The starting design is a nanobody that sits against a STAS-like domain-containing protein from Desulfovirgula thermocuniculi, with CDR3 on a helical surface and CDR1 beside a neighbouring strand. All structures and binding effects here are computed rather than measured, and may be mistaken.

Target sequence: MRLFLGRYGPCLAGRALGREVRERIRETLAGSDRVILDFGGVEVASHGFCDEAFGKLAQEMGFSAFKRAVRFSNCSEDVAAVVRYALRERSRAVEGV

Starting nanobody: QVKLEESGGGLVQAGGSLRLSCAASGRTVSIGAMGWFRQTPGKERELVAAINQDGSRTHYADSVKGRFTISRDNAKSTVYLQMNSLKPEDTAVYYCAARDIIWETIYWGPGTQVTVSS

A model of the two together, with the target as the first chain:
Amino acid sequence: MRLFLGRYGPCLAGRALGREVRERIRETLAGSDRVILDFGGVEVASHGFCDEAFGKLAQEMGFSAFKRAVRFSNCSEDVAAVVRYALRERSRAVEGV
Amino acid sequence: QVKLEESGGGLVQAGGSLRLSCAASGRTVSIGAMGWFRQTPGKERELVAAINQDGSRTHYADSVKGRFTISRDNAKSTVYLQMNSLKPEDTAVYYCAARDIIWETIYWGPGTQVTVSS
Repeated sequence: MRLFLGRYGPCLAGRALGREVRERIRETLAGSDRVILDFGGVEVASHGFCDEAFGKLAQEMGFSAFKRAVRFSNCSEDVAAVVRYALRERSRAVEGV
Repeated sequence: QVKLEESGGGLVQAGGSLRLSCAASGRTVSIGAMGWFRQTPGKERELVAAINQDGSRTHYADSVKGRFTISRDNAKSTVYLQMNSLKPEDTAVYYCAARDIIWETIYWGPGTQVTVSS
């Protein structure tokens, strides 16, 4: 199952949008074993958006389960860097020290 | 999952040239940086060349600078290594590597032998 994030515009920003996308991912995973997040048309993603959409979801699901179920595609290097940072921050919190 | 397959290795005389290719298949849209490593028996695998996702940045080991050129064709999910002015010390198994842009997992090819005779 593929979710096209570019439909929200070229700039993915704000925690409200991040929460909406997290719910779309959760809904998709209720009916499918995996989701592909397509960043085609996305030029910018804010840390707040990425933390709400992906960081918190990965923490909630467990990082191994998230990595198996959620795929990232068509990310620019800049967008990927923000996604990595958000995921890494939540991973450090789970590890505790 | 990403599968890497190298080609273009073989036997070549010193001073000659070879072009290695590495084709990626599977979940190739998640590939960021790609590169080439080489290994001789009894030694650790060493980085030869690397190229970032859009090809705007490259890196080379000092021993190959000016002789080797890395490039990529993202439409074909393929990375290349043009090896010129080959020396006997370039003899090794050459491995293609690709890194997931998010998780940074490194995928490896099975390797291709390059032998440079004096």

Numbering is sequential along each chain and follows no antibody scheme. In CDR3, I101 touches target A80, I102 rests against target F72, A80 and V83, W103 lies on target F63, F66, K67 and L87, and E104 pairs with target R88. In CDR2, N52 and R57 reach target E77. CDR1 places V29 against target S73 and R27 close to the similarly charged target R71. Each mutant is made from, and compared with, the best design so far, called the incumbent.

## Mutant 1: I102→S

The predicted effect of I102→S in CDR3 is strongly negative. Isoleucine covers a nonpolar patch formed by target F72, A80 and V83, whereas the mutant cannot be placed reliably on the target. Serine is probably too small and polar for this patch.

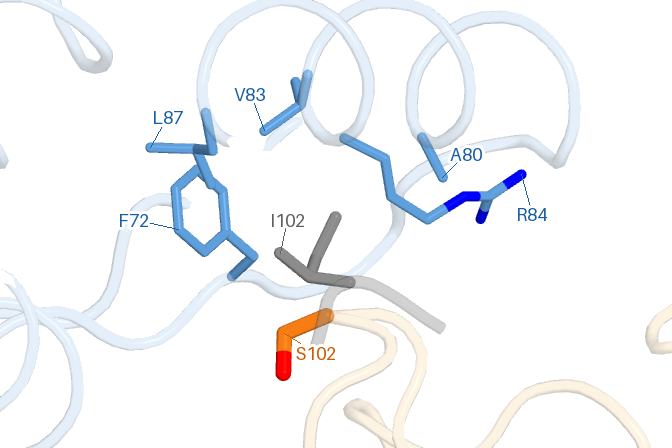
I102→S overlaid on the earlier pose near target F72, A80 and V83, with the old side chain gray, the new one orange and target residues blue. Each close-up shows one of several predicted models, with close polar atoms joined by dashes; only those that persist from model to model count as bonds in the text.

## Mutant 2: T28→D

T28→D in CDR1 has a positive predicted effect and is carried forward. Threonine has no stable partner, but aspartate forms salt bridges with target R34 and R71 and lies against I36 and R71. Binder R27 leaves target R71, binder S30 gains hydrogen bonds to the target backbone at F72 and N74, and binder R57 loses its salt bridge. The gain plausibly comes from offering an acid to a basic surface.

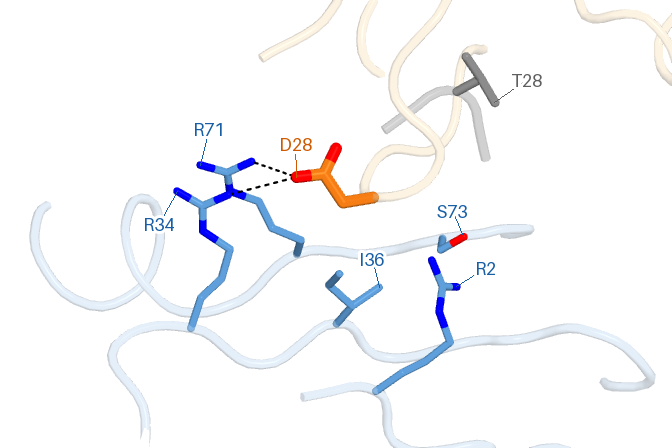
T28→D near target R34, I36 and R71, with the old binder overlaid on the new pose.

## Mutant 3: M34→A/Q53→G

For M34→A/Q53→G, the predicted effect is negative. In the incumbent, Q53 of CDR2 hydrogen-bonds to the target backbone at C75 and E77 and rests on S76 and E77; glycine only grazes E77. Binder position 34, in CDR1, makes no lasting contact either way. Losing the glutamine is the visible explanation, although removing methionine could also disturb the nanobody's fold.

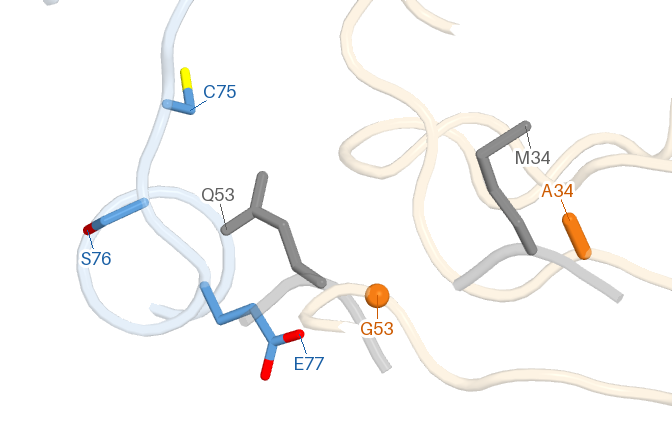
Q53→G and M34→A, with target C75, S76 and E77.

## Mutant 4: R99→K/I101→L

The CDR3 pair R99→K/I101→L gives a positive predicted effect, and both changes enter the incumbent. Neither residue at 99 engages the target. Leucine at 101 keeps the packing against target E77 and A80 and the backbone hydrogen bond to R84, but leaves C75. Binder Q53 adds a backbone hydrogen bond to target E77. The loops may settle better, but neither change can be credited alone.

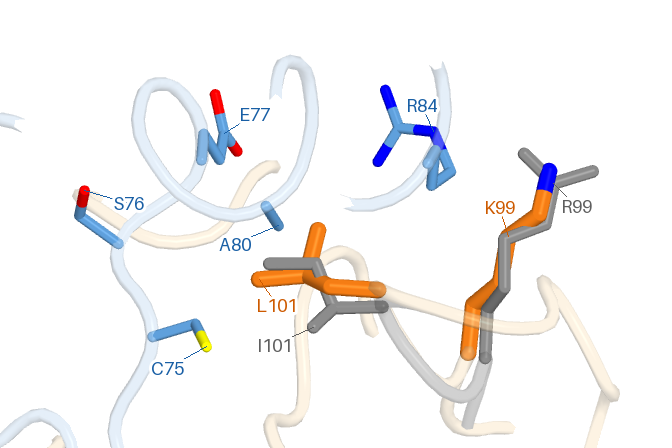
I101→L and R99→K, with target E77, A80 and R84.

## Mutant 5: R27→V/I102→Y

With R27→V/I102→Y, the predicted effect is large and negative. In the incumbent, the backbone of R27 bonds to target R2 and S73 and I102 occupies the nonpolar patch; the mutant has no dependable pose. Tyrosine may be too bulky, though this pair does not separate the two changes.

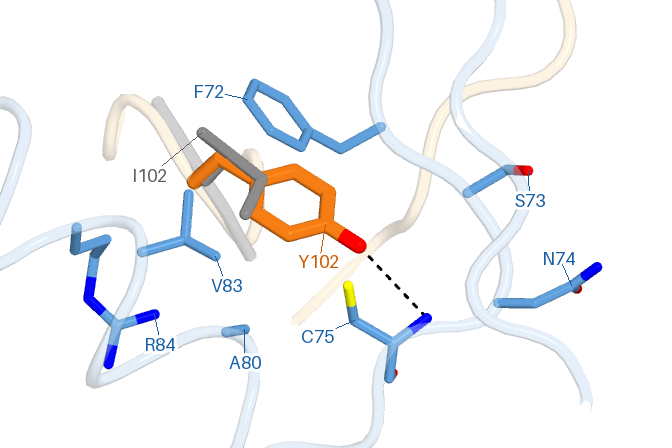
I102→Y beside target F72, A80 and V83.

## Mutant 6: L101→R

L101→R has a strongly negative predicted effect. Leucine lies against target E77 and A80, and although arginine could in principle pair with the glutamate, no convincing complex emerges. The site may accommodate a long, charged side chain poorly.

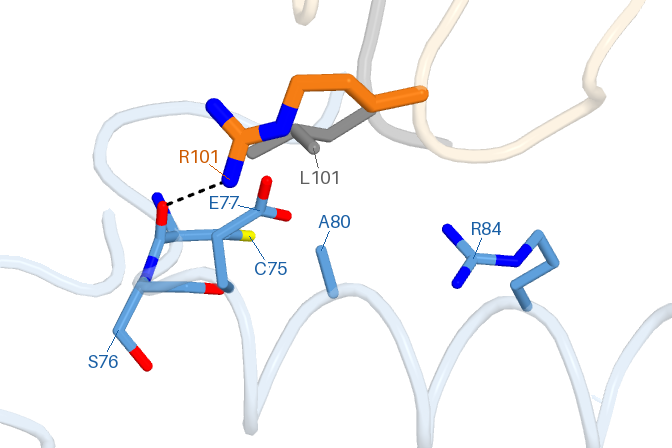
L101→R near target E77, A80 and R84.

## Mutant 7: R57→N/I102→F

The predicted effect of R57→N/I102→F is strongly negative. Asparagine loses the salt bridge to target E77 that R57 makes in this incumbent. Phenylalanine keeps isoleucine's partners and adds target C75 and R84, yet binder D28 loses hold of target R71. The ring may displace the rest of the binder, so touching more residues need not mean fitting better.

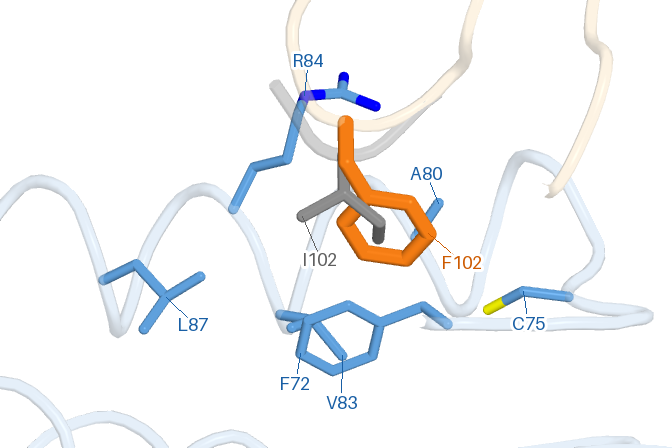
I102→F among target F72, C75, A80, V83 and R84.

## Mutant 8: S30→L

For S30→L in CDR1, the predicted effect is negative. Serine hydrogen-bonds to the target backbone at F72, N74 and C75, whereas leucine only leans on F72, S73 and C75. Binder R27 also loses its backbone bonds, and D28 its salt bridge to target R71. The small hydroxyl side chain appears to anchor the loop.

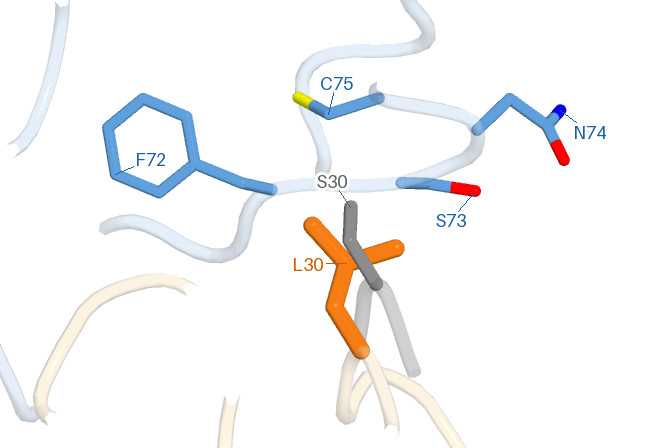
S30→L beside target F72, S73, N74 and C75.

## Mutant 9: R27→L/L101→Y

R27→L/L101→Y produces a large negative predicted effect. Tyrosine preserves the contacts of position 101, but leucine at 27 loses the backbone bonds to target R2 and S73, and binder Q53 loosens from target C75, S76 and E77. New salt bridges from binder E104 to target R84 and R88 apparently fail to compensate. Either change could be responsible.

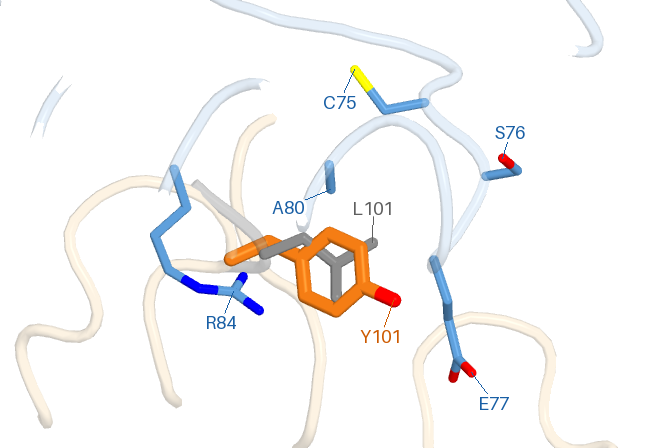
L101→Y near target E77, A80 and R84.

## Mutant 10: S30→G

The change S30→G is negative in its predicted effect. Glycine gives up serine's hydrogen bonds and scarcely reaches target F72, while binder R27 again loses its backbone bonds. Binder D28 and E104 gain salt bridges to target R2 and R84, respectively. Since glycine adds no bulk, the result suggests that serine's bonding itself matters.

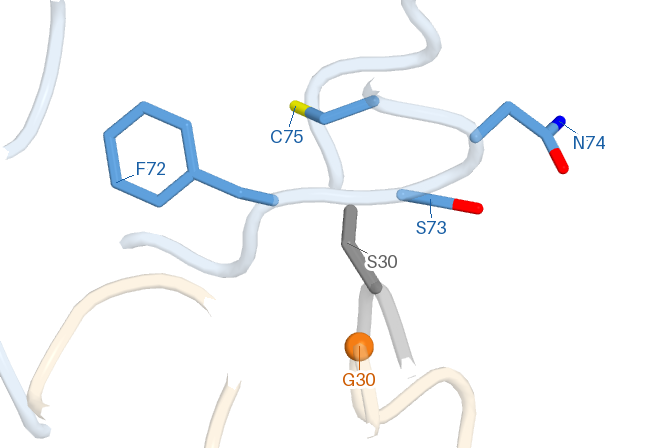
S30→G beside target F72, N74 and C75.

## Mutant 11: D28→F/S30→N

Together, D28→F/S30→N have a strongly negative predicted effect. Phenylalanine still touches target I36 but cannot form the salt bridge to R71. Asparagine keeps hydrogen bonds to the target backbone at N74 and C75 but loses those to F72. Both CDR1 anchors seem to weaken at once.

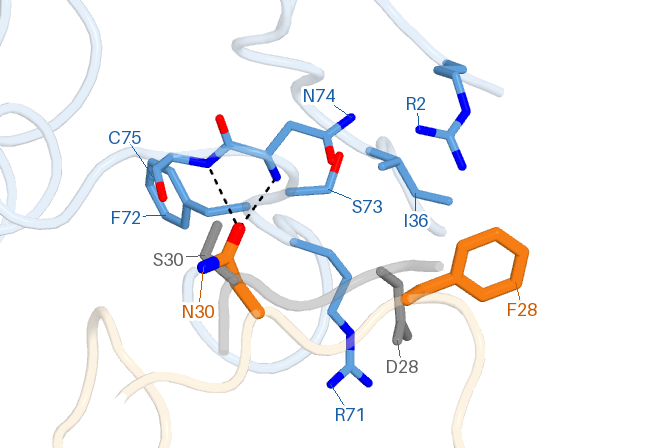
S30→N and D28→F, with target I36, R71, F72 and N74.

## Mutant 12: A33→S/D100→E

The predicted effect of A33→S/D100→E is positive, making this mutant the incumbent. Neither position 33 in CDR1 nor position 100 in CDR3 holds a steady contact with the target, before or after. The contacts do not explain the improvement.

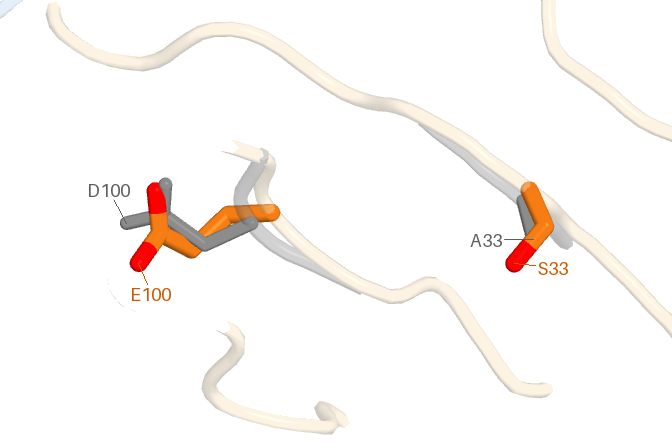
A33→S and D100→E, with no target residue near enough to draw.

## Mutant 13: R27→K

R27→K is about neutral in predicted effect, so the incumbent keeps arginine. Lysine retains the backbone hydrogen bond to target R2 and loses the one to S73. Because these bonds use the binder's main chain, a similar long, basic side chain may serve about equally well.

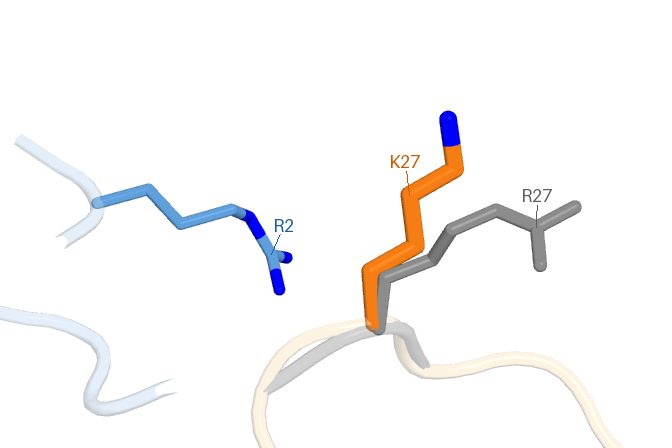
R27→K next to target R2.

## Mutant 14: I102→Y

On its own, I102→Y has a strongly negative predicted effect. Isoleucine's fit against target F72, A80 and V83 gives way to an uncertain placement of the whole binder. Tyrosine alone thus reproduces the outcome of mutant 5, leaving the effect of valine at binder position 27 unknown.

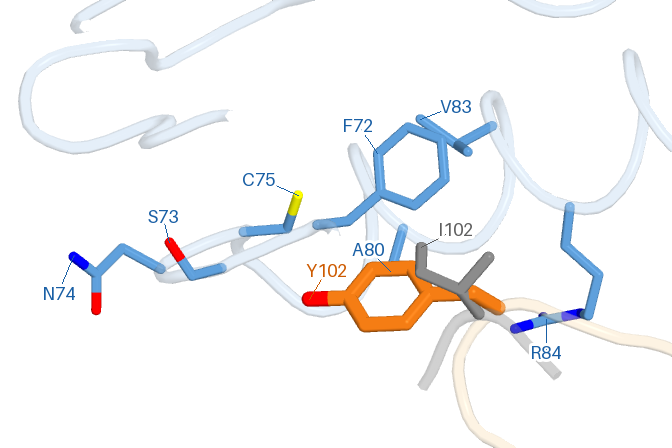
I102→Y near target F72, C75, A80 and V83.

## Mutant 15: S30→G/I102→R

For S30→G/I102→R, the predicted effect is large and negative. No reliable pose remains from which to read new contacts. The pair removes the serine that bonds to the target backbone and puts a charge where isoleucine meets the nonpolar patch, and both probably contribute.

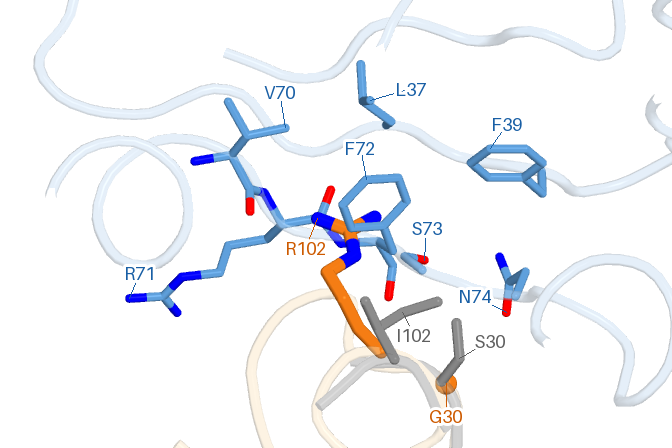
I102→R and S30→G overlaid on the earlier pose, near target V70, R71, F72 and S73.

## Mutant 16: L101→Q

L101→Q gives a negative predicted effect. Glutamine keeps the contact with target A80 and the backbone bond to R84, but loses leucine's packing against E77. A branched hydrocarbon seems to cover this surface better than a polar amide.

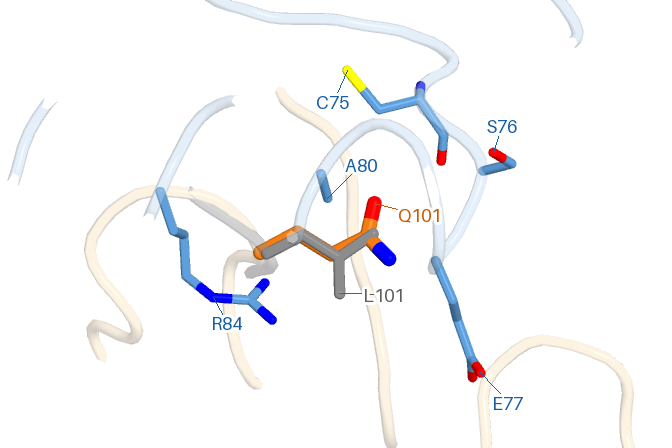
L101→Q beside target E77, A80 and R84.

## Mutant 17: R57→S/I102→F

The predicted effect of R57→S/I102→F is strongly negative. R57 only brushes target E77 in this incumbent, so serine has little contact to lose. Phenylalanine again reaches target C75, while binder D28 loses its salt bridge to target R71 and binder W103 leaves target L87. The resemblance to mutant 7 points to the ring, although phenylalanine is never tested alone.

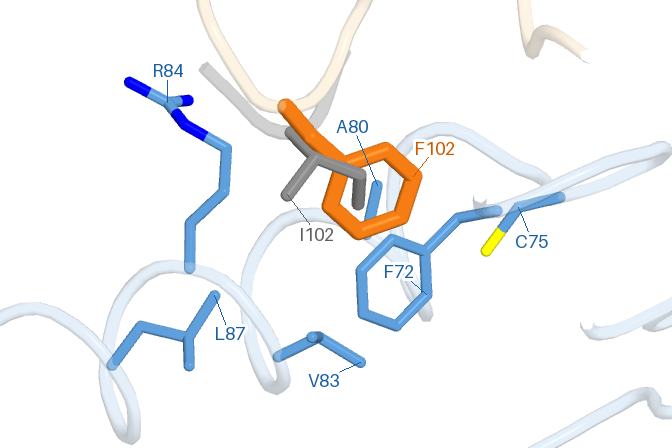
I102→F among target F72, C75, A80, V83 and L87.

## Mutant 18: L101→N/I102→N

L101→N/I102→N carries a large negative predicted effect. The two aliphatic side chains cover target F72, E77, A80 and V83, and with amides in their place the binder finds no well-defined position. Burying polar groups on this largely nonpolar surface is probably costly.

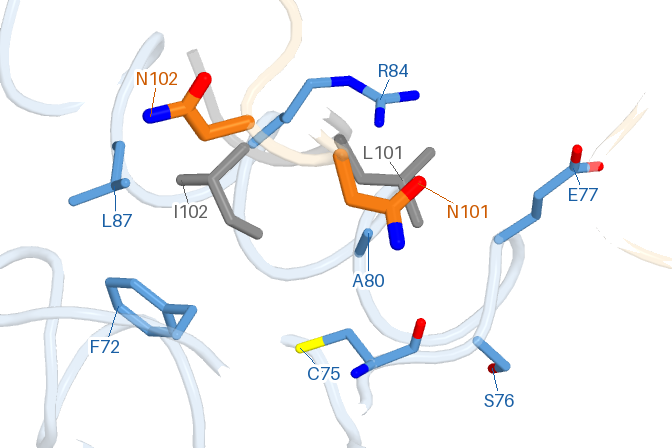
I102→N and L101→N overlaid on the earlier pose, near target F72, E77 and A80.

## Mutant 19: S30→I

With S30→I, the predicted effect is strongly negative. Like leucine, isoleucine trades serine's hydrogen bonds for packing against target F72, S73 and C75. Binder R27 loses its bond to target R2, and binder D28 its salt bridge to target R71. Branching close to the backbone may explain why the penalty exceeds that of leucine.

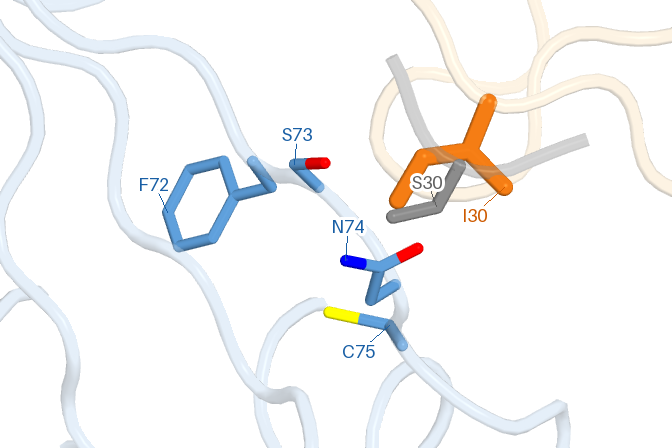
S30→I beside target F72, S73, N74 and C75.

## What the target wants

The best design is mutant 12, which carries T28→D/A33→S/R99→K/D100→E/I101→L. It is predicted to be far better than the start, and its interface is modelled with confidence.

Final nanobody: QVKLEESGGGLVQAGGSLRLSCAASGRDVSIGSMGWFRQTPGKERELVAAINQDGSRTHYADSVKGRFTISRDNAKSTVYLQMNSLKPEDTAVYYCAAKELIWETIYWGPGTQVTVSS

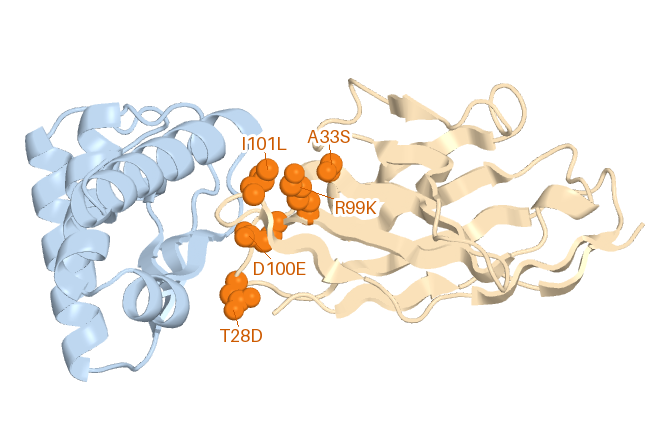
The final complex, with the target pale blue, the binder pale orange and side chains that differ from the start as orange spheres.

Along the target's strand and adjoining loop, the predictions favor polar binder residues: an acid at 28 facing target R71, serine at 30 bonding to the target backbone at F72, N74 and C75, and probably glutamine at 53 reaching target C75 to E77. Binder position 27 bonds through its backbone and accepts arginine or lysine.

On the helical surface, they favor aliphatic side chains, with leucine at 101 against target E77 and A80 and, above all, isoleucine at 102 against target F72, A80 and V83. Binder W103, on target F66, K67 and L87, and binder E104, paired with target R84 and R88, complete the modelled interface, though neither is varied.

The predictions argue against polar, charged or aromatic replacements at 102, arginine or glutamine at 101, and glycine or bulky hydrophobic residues at 30. Across these mutants, they favor keeping the CDR1 hydrogen bonds and salt bridge over adding packing at their expense.